Binder swaps against a DUF3299 domain-containing protein

A tyrosine stands beside a phenylalanine, between two cysteines, in a loop of the target, a DUF3299 domain-containing protein from a Saprospiraceae bacterium. The binder is a 90-residue minibinder. All structures and binding effects here are computed, and none is measured.

Target: MKRKIRISGFQNWLKFLCIIFFIPFVQINSQSIWPILAGVSYKKVEDKILGYEVDFPVFNSEIKSYEGKRIKVRGFIVPTNGYKSSKEFVLSALPVKSCYFCGGAGPETVIEVQAWEAIPLTTSRVELEGVLRLNNTDLNSLMFKLEEAKLIQVWN

Starting binder: DELEEARRNLFLNIIHLILSFIFFLLLVYELKKRGKKEAIRFVAAVYFFHFYRQMRQLKRRYRLLRALTRPPKPGRGHSRRDRKLRERFQ

A model of the two together, with the target as the first chain:
């Protein structure tokens, strides 16, 4: 009888412990698109019409890899009109009171939404699914767009 | 809320990295003590791949937390729509 049985059992046990620790954390950490969108960089560019510097978005390869794919995103609706339902609105990672437009976060925390059908504009947290588009050329839109969006879920 | 969730996920990611490094060191020590150099190379390759993925995730989590807690700088945002909406809500 030798130490081989102990060595084999100990090695397998440690390997299983490492796998058990690694797999659950990886899955938990990969459920949201917001951390990926937060990877956007900014280049300061002088806007000659306005006469001051603006932050021009520079999309990294990871963000670009999601362009054109249907993604799920959770957030709070920022109403851009007075209607009860709309196809067009903005989705924020934070509630309206603390969102980017109120000075509470950066511009990478909002997405311009164009829905497939009119969505009831609620103050509750919602989950949308749509096609991610990146915008650095159209001044009439935000830098992130969610096209053909559908309402998946509402939290009450 | 999303801010609390971002902080929790960042903290858990950091703890996960620390624990995974400690377990890696313990495993390498046992394998080296028992003379299993081929197993050490395999375990090291798996660990460095996992470490790389977790470091990328940590960077993403940190960037999100920073974005959620930092006020915008003057002139931030490149579009007229960004500016119009900011003026409306301020």
């Amino acid at each position: 009888m030798k130490r081989k049985i102990r060595i084999s059992g100990f090695q397998n046990w440690l390997k299983f412990l490492c796998i058990i620790f690694f797999i659950p954390f990886v899955q938990i950490n990969s459920q949201s698109i917001w951390p990926i969108l937060a990877g956007v960089s900014y280049k300061k560019v002088e806007d000659k019409i306005l006469g001051y510097e603006v932050d021009f978005p520079v999309f990294n390869s990871e963000i670009k890899s999601y362009e054109g794919k249907r993604i799920k995103v959770r957030g709070f609706i920022v109403p851009t009109n007075g209607y009860k339902s709309s196809k067009e609105f903005v989705l924020s990672a934070l509630p309206v009171k603390s969102c980017y437009f109120c000075g509470g976060a950066g511009p990478e925390t909002v997405i311009e939404v164009q829905a497939w059908e009119a969505i009831p504009l609620t103050t509750s947290r919602v989950e949308l699914e749509g096609v991610l588009r990146l915008n650095n050329t159209d001044l009439n839109s935000l830098m992130f767009k969610l096209e053909e969006a559908k309402l998946i879920q509402v939290w009450n | 809320d999303e801010l609390e969730e971002a902080r929790r996920n960042l903290f858990l990611n950091i703890i996960h990295l620390i624990l995974s490094f400690i377990f890696f060191l313990l495993l390498v020590y046992e394998l080296k003590k028992r003379g299993k150099k081929e197993a050490i190379r395999f375990v090291a390759a798996v660990y460095f791949f996992h470490f790389y993925r977790q470091m990328r995730q940590l960077k993403r989590r940190y960037r999100l937390l920073r974005a959620l807690t930092r006020p915008p700088k003057p002139g931030r945002g490149h579009s007229r729509r960004d500016r119009k909406l900011r003026e409306r809500f301020q």

Each variant is built on the running best, initially the starting binder. Swapped residues belong to the binder, and the residues they contact belong to the target.

Problem. Leu64, in helix 2, rests on target Trp34, Pro35 and Ala38; Phe89, in helix 3, on Val78, Phe101 and Cys102. Is predicted binding worse after p.Leu64Val + p.Phe89Val?

Solution. Yes, far worse, and the variant is dropped. No reliable bound structure emerges. Shortening two hydrophobic anchors may leave both patches poorly covered.

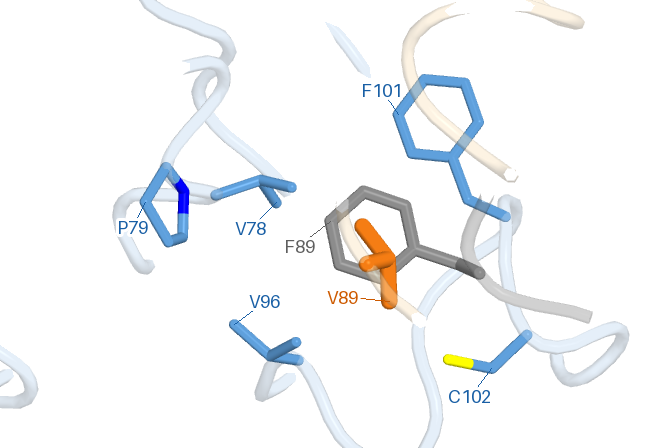
p.Phe89Val, overlaid on the earlier pose, near target Val78, Phe101 and Cys102, with the old side chain gray, the new orange and the target blue. The close-ups each come from a single predicted structure, whose polar contacts are dashed; only those that persist from model to model count as bonds in the text.

Problem. Leu64 covers the target's Trp34 patch, and loop residue Arg76 lies against Asp55. Claim: p.Leu64Ala + p.Arg76Asp improves predicted binding. Agree or disagree?

Solution. Disagree; it is about equal, so the starting binder stays. Ala64 retains only Pro35, while Asp76 meets Pro107 but sits near the like-charged Asp55. Tolerance of alanine at 64 casts suspicion on the earlier Phe89 swap.

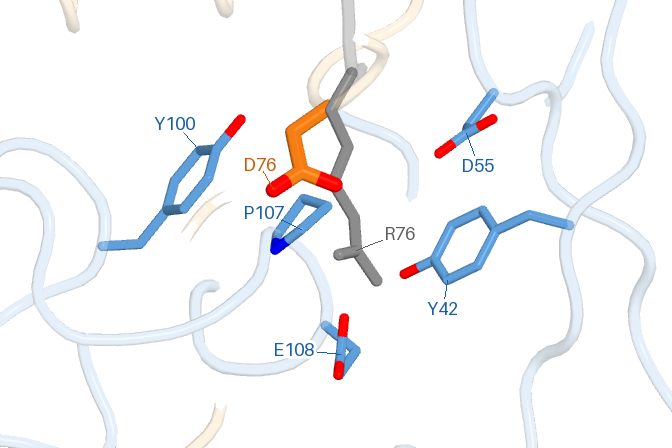
p.Arg76Asp near target Asp55 and Pro107.

Problem. Arg76 touches target Asp55. Arg81, in helix 3, forms a salt bridge with Glu112 and contacts Leu139 through Ser141. Is p.Arg76Asp + p.Arg81Lys predicted to strengthen or weaken binding?

Solution. It is predicted to strengthen it, and becomes the running best. Asp76 again meets Pro107. Lys81 keeps the salt bridge and a backbone hydrogen bond to Leu139, and adds Leu142. The slimmer cation may fit better, though neither swap is tested alone.

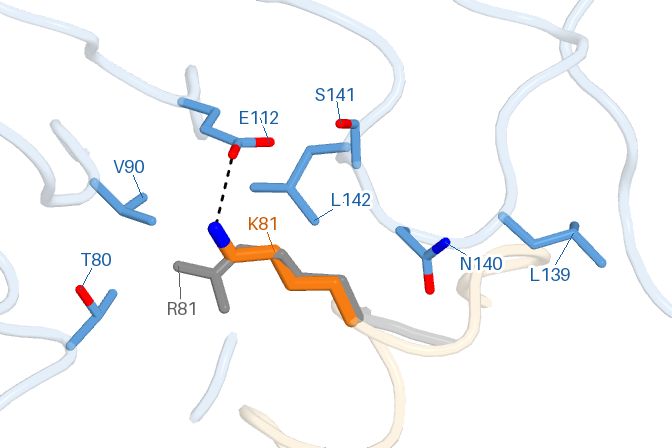
p.Arg81Lys near target Glu112, Leu139 and Leu142.

Problem. In helix 3, Leu85 touches target Thr80 and Phe101, while Arg86 lies on Tyr100 and Phe101 and hydrogen-bonds to the tyrosine. By your best estimate, does p.Leu85Ala + p.Arg86Glu strengthen, weaken or preserve binding?

Solution. It weakens it, by this estimate, and is discarded. Ala85 keeps only Phe101, which Glu86 merely grazes. Binder Asp82 also loses its hydrogen bond to Tyr100. The aromatic pair probably needs fuller cover.

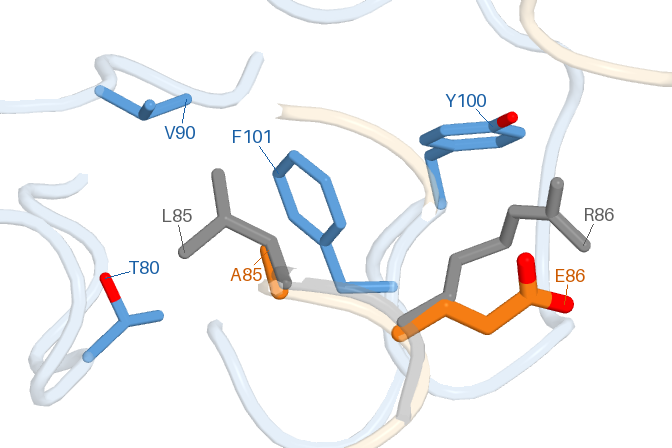
p.Leu85Ala + p.Arg86Glu near target Thr80, Tyr100 and Phe101.

Problem. Arg61, in helix 2, brushes target Pro35; Arg88, in helix 3, hydrogen-bonds to the Thr80 backbone. After p.Arg61Gln + p.Arg88Lys, how well is the binder expected to bind?

Solution. Probably about as well as before, so the running best stands. Gln61 remains peripheral, and Lys88 supplies the same hydrogen bond.

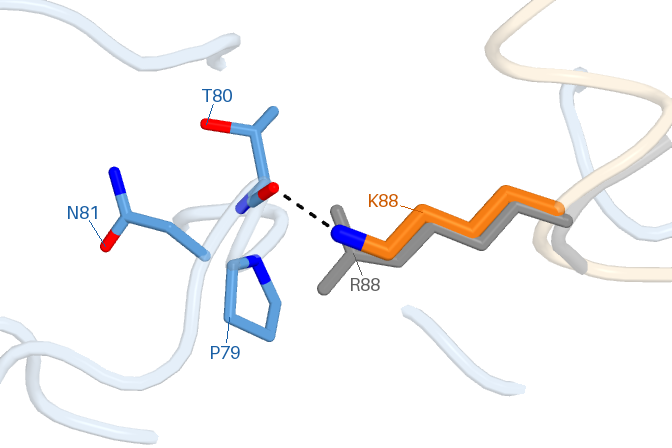
p.Arg88Lys near target Pro79, Thr80 and Asn81.

Problem. Glu5, in helix 1, pairs with target Arg125; loop residue Arg70 pairs with Glu108 and touches Gly106. Is predicted binding worse after p.Glu5Trp + p.Arg70Tyr?

Solution. Yes, much worse, and neither swap is kept. Trp5 finds no lasting partner, and Tyr70 only skims Gly104 through Gly106. Losing two salt bridges is the likely cost, even though binder Asp1 takes over at Arg125.

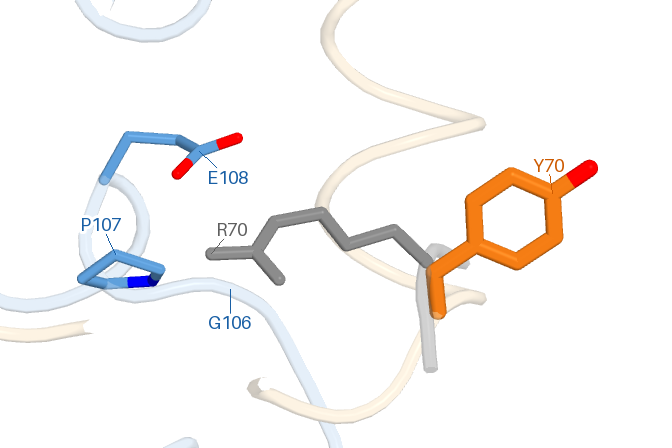
p.Arg70Tyr near target Gly106, Pro107 and Glu108.

Problem. Asp76 sits by target Asp55 and Pro107, while Lys81 pairs with Glu112 and touches Leu139 through Leu142. Claim: p.Asp76Gln + p.Lys81Arg improves predicted binding. Agree or disagree?

Solution. Disagree; it is predicted to bind worse and is dropped. Gln76 removes the like-charge pairing, but Arg81 misses Leu142, and binder Gly75 loses its backbone hydrogen bond to Asp55. This fits a preference for lysine at 81 without isolating it.

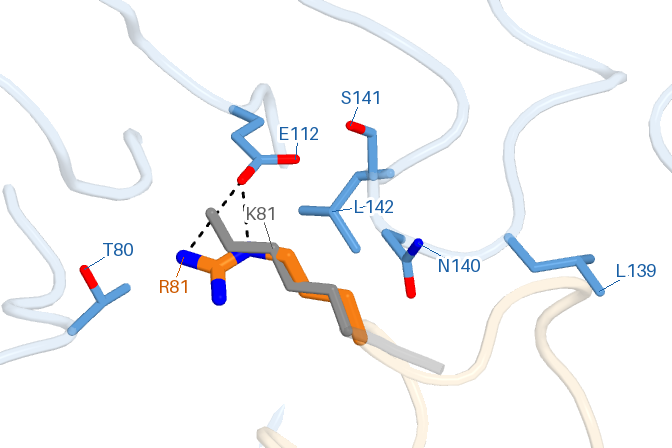
p.Lys81Arg near target Glu112, Asn140 and Leu142.

Problem. Arg61 lightly touches target Pro35, and Arg88 bonds to the Thr80 backbone. Is p.Arg61Asn + p.Arg88Gln predicted to strengthen or weaken binding?

Solution. Neither; predicted binding stays about the same, and so does the running best. Asn61 remains marginal. Gln88 keeps the bond, suggesting that a hydrogen-bond donor suffices there without a charge.

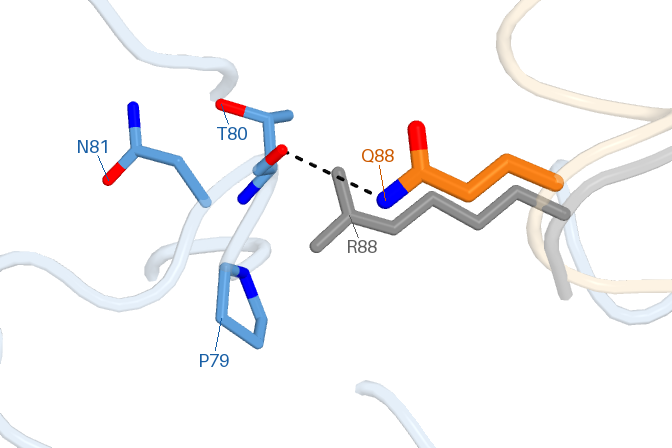
p.Arg88Gln near target Pro79 and Thr80.

Problem. Ala67, in helix 2, touches target Glu108 and shares a backbone hydrogen bond with Gly106. Leu85 rests on Thr80 and Phe101. Would you estimate that p.Ala67Gln + p.Leu85Met strengthens, weakens or preserves binding?

Solution. It weakens it greatly, by this estimate, and is discarded. The model finds no dependable placement. Glutamine may crowd a close approach between backbones, though Met85 could contribute.

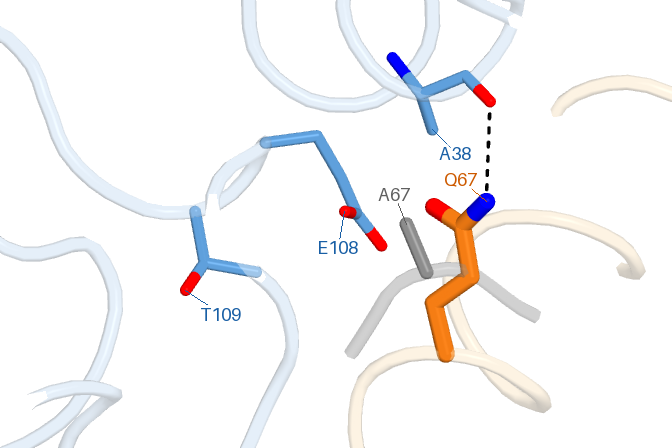
p.Ala67Gln near target Ala38, Glu108 and Thr109.

Problem. Arg60, in helix 2, touches target Pro35 and forms a salt bridge with Glu62; Arg83, in helix 3, touches Leu50. After p.Arg60His + p.Arg83Lys, how well is the binder expected to bind?

Solution. Probably about as well as before, and the swaps are not adopted. His60 hydrogen-bonds to Glu62 and Lys83 to Tyr52, perhaps offsetting the lost contacts.

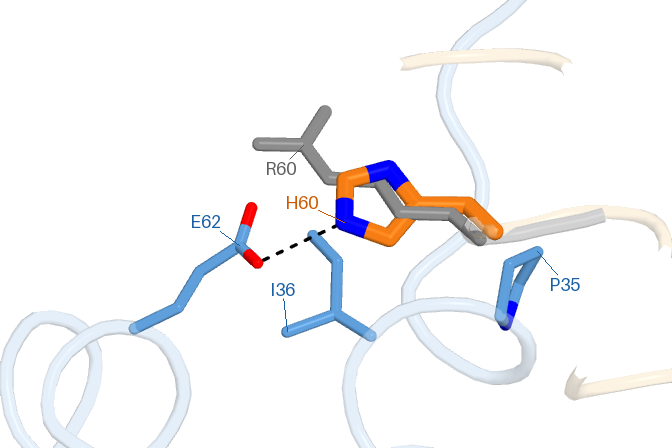
p.Arg60His near target Pro35 and Glu62.

Problem. Leu68, in helix 2, touches target Leu94 and Thr109; loop residue His78 touches Phe56 and Pro57. Is predicted binding worse after p.Leu68Met + p.His78Phe?

Solution. No, it is better, and this becomes the running best. Met68 retains Leu94, while Phe78 keeps both partners and adds Asn135, Asn136, Leu139 and Met143. A nonpolar ring plausibly suits this largely hydrophobic pocket, but Met68 may share the credit.

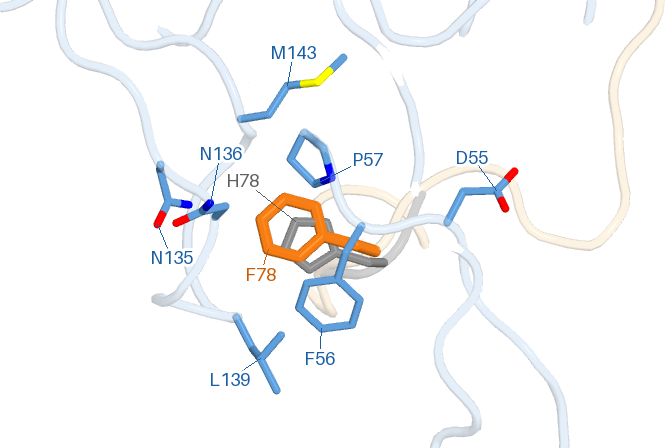
p.His78Phe near target Phe56, Pro57, Leu139 and Met143.

Problem. Leu19, in helix 1, grazes target Ile20, and Leu64 covers Trp34, Pro35 and Ala38. Claim: p.Leu19Ala + p.Leu64Phe improves predicted binding. Agree or disagree?

Solution. Disagree; it is about equal and is set aside. Ala19 just brushes Phe21, and Phe64 adds Ala93. Position 64 seems to accept a range of nonpolar sizes.

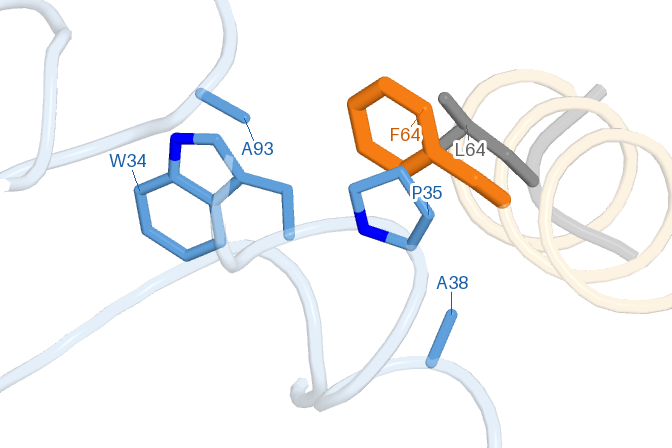
p.Leu64Phe near target Trp34, Pro35, Ala38 and Ala93.

Problem. Arg63, in helix 2, lies on target Ala38 and Gly39; Arg86 covers Tyr100 and Phe101. Is p.Arg63Phe + p.Arg86His predicted to strengthen or weaken binding?

Solution. Neither; predicted binding holds level, leaving the running best in place. Both rings keep the same neighbours, although His86 lacks the hydrogen bond to Tyr100. Covering the aromatics may matter more than that bond.

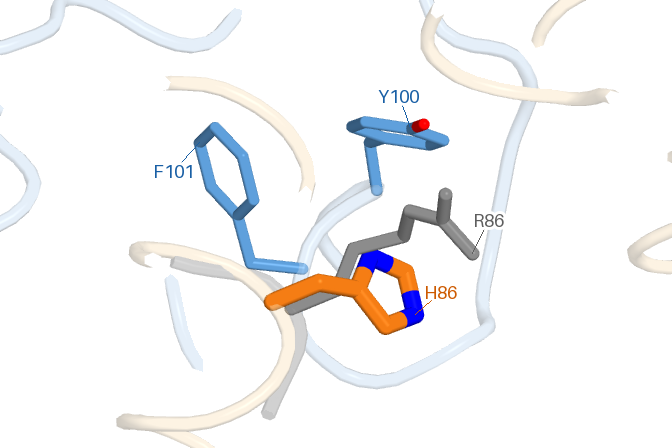
p.Arg86His near target Tyr100 and Phe101.

Problem. Lys37, in helix 2, has no regular target partner, while Phe78 occupies the pocket by Phe56 and Met143. By your best estimate, does p.Lys37Glu + p.Phe78Thr strengthen, weaken or preserve binding?

Solution. It weakens it, by this estimate, and is dropped. Glu37 also has no partner. Thr78 shifts to Tyr42, Asp55 and Pro107, and the backbone hydrogen bonds of neighbouring binder glycines change. That loop rearrangement may be the cost.

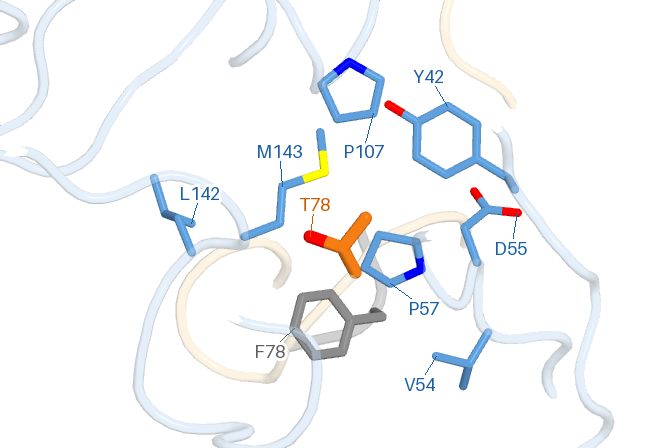
p.Phe78Thr near target Tyr42, Asp55 and Pro107.

Problem. Phe78 sits in that same pocket, and Arg88 bonds to the target's Thr80 backbone. After p.Phe78Gly + p.Arg88Lys, how well is the binder expected to bind?

Solution. Probably about as well as before; the running best is retained. Lys88 keeps the bond, but Gly78 hardly touches the pocket. The contacts do not explain this tolerance, which argues against the ring being essential.

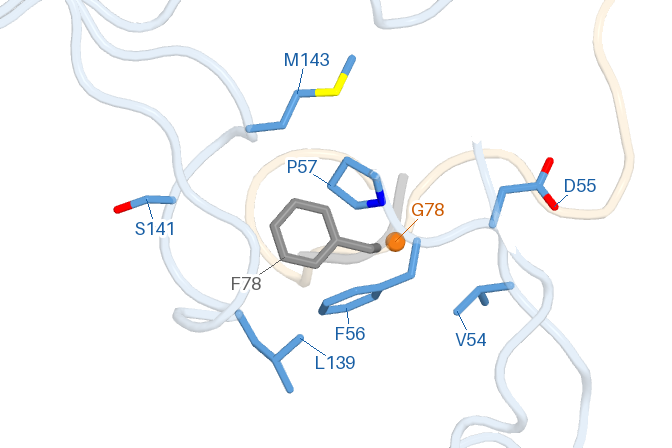
p.Phe78Gly near target Val54, Asp55, Phe56 and Leu139.

Problem. Ala67 sits against target Gly106 and Glu108, and Met68 against Leu94. Is predicted binding worse after p.Ala67Met + p.Met68Lys?

Solution. Yes, far worse, and both are discarded. Met67 reaches Trp34, Ala38, Glu108 and Thr109 but loses the backbone bond to Gly106. Lys68 brings a charge against nonpolar Leu94. Crowding, the misplaced charge, or both may be responsible.

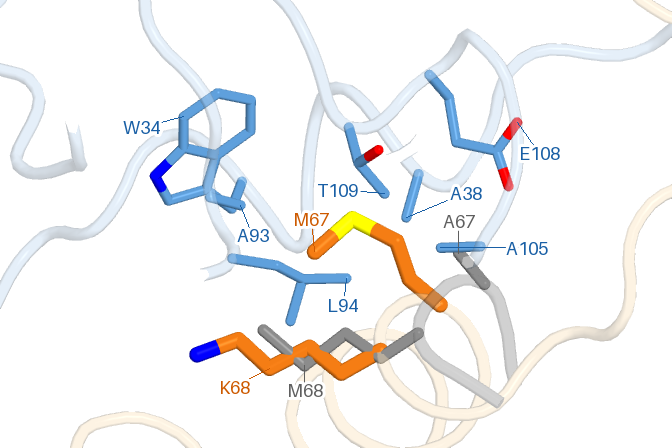
p.Ala67Met + p.Met68Lys near target Trp34, Leu94 and Glu108.

Problem. Phe78 occupies its pocket, and Lys81 pairs with target Glu112. Claim: p.Phe78Tyr + p.Lys81Glu improves predicted binding. Agree or disagree?

Solution. Disagree; it is predicted to bind worse and is not kept. Tyr78 stays in the pocket and hydrogen-bonds to the Asn135 backbone. Glu81 trades Glu112 for target Lys84, and binder Arg88 loses its bond to Thr80. The charge reversal is the likelier cause.

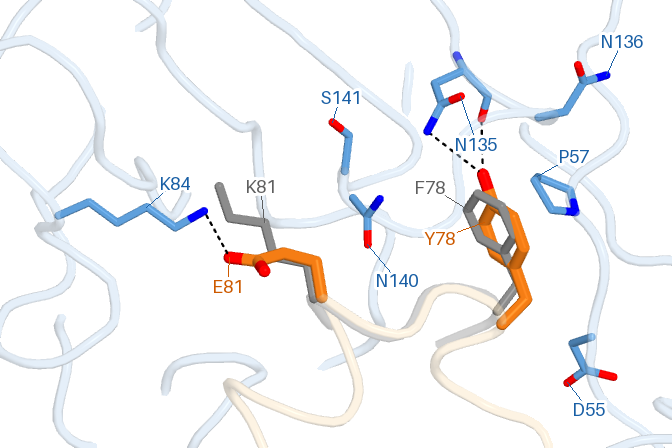
p.Phe78Tyr + p.Lys81Glu near target Pro57, Lys84, Asn135 and Asn140.

Problem. In helix 2, His50 touches target Phe21, and Arg63 lies on Ala38 and Gly39. Is p.His50Ser + p.Arg63Asn predicted to strengthen or weaken binding?

Solution. It is predicted to strengthen it, and becomes the running best. Ser50 has no stable contact, Asn63 keeps both partners, and binder Glu2 gains packing against Arg125. These changes do not clearly explain the gain.

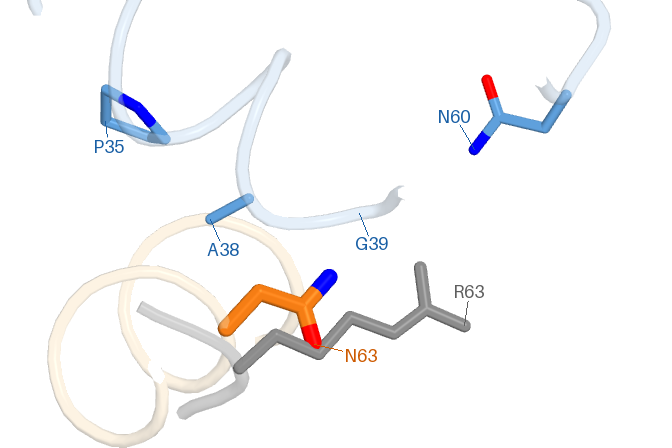
p.Arg63Asn near target Pro35, Ala38 and Gly39.

The best design overall carries p.His50Ser + p.Arg63Asn + p.Leu68Met + p.Arg76Asp + p.His78Phe + p.Arg81Lys. It is predicted to bind far better than the starting binder, with a confidently modelled interface.

Final binder: DELEEARRNLFLNIIHLILSFIFFLLLVYELKKRGKKEAIRFVAAVYFFSFYRQMRQLKRRYNLLRAMTRPPKPGDGFSRKDRKLRERFQ

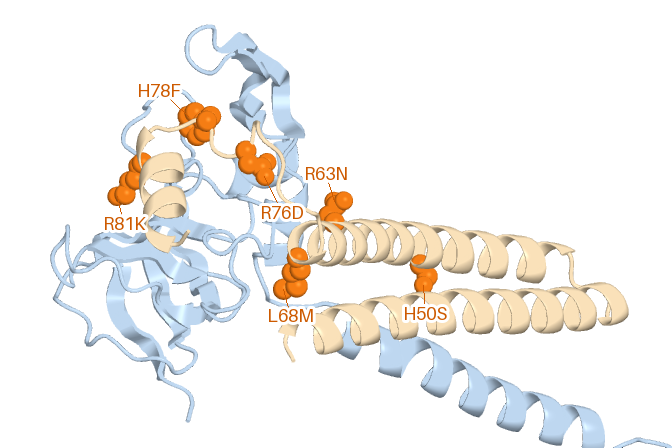
The final complex, with the target pale blue, the binder pale orange and side chains that differ from the start as orange spheres.

Because the swaps come in pairs, preferences at single positions remain inferences. The predictions favor substantial cover for target Tyr100 and Phe101: leucine at binder position 85, arginine or histidine at 86, and phenylalanine at 89. They also favor complementary charges, with Lys81 facing target Glu112, Arg70 facing Glu108, and an acid in helix 1 facing Arg125.

Binder position 67 appears to need a small side chain beside target Gly106, and 68 a nonpolar one against Leu94. Asp76 is acceptable despite nearby target Asp55. Phenylalanine suits binder position 78, although glycine is tolerated, while 64 accepts alanine through phenylalanine and 88 accepts several hydrogen-bond donors.

The predictions argue against bulk at binder position 67, lysine at 68, threonine at 78, glutamate at 81 or 86, smaller side chains at 85 and 89, and aromatics in place of the salt bridges at 5 and 70.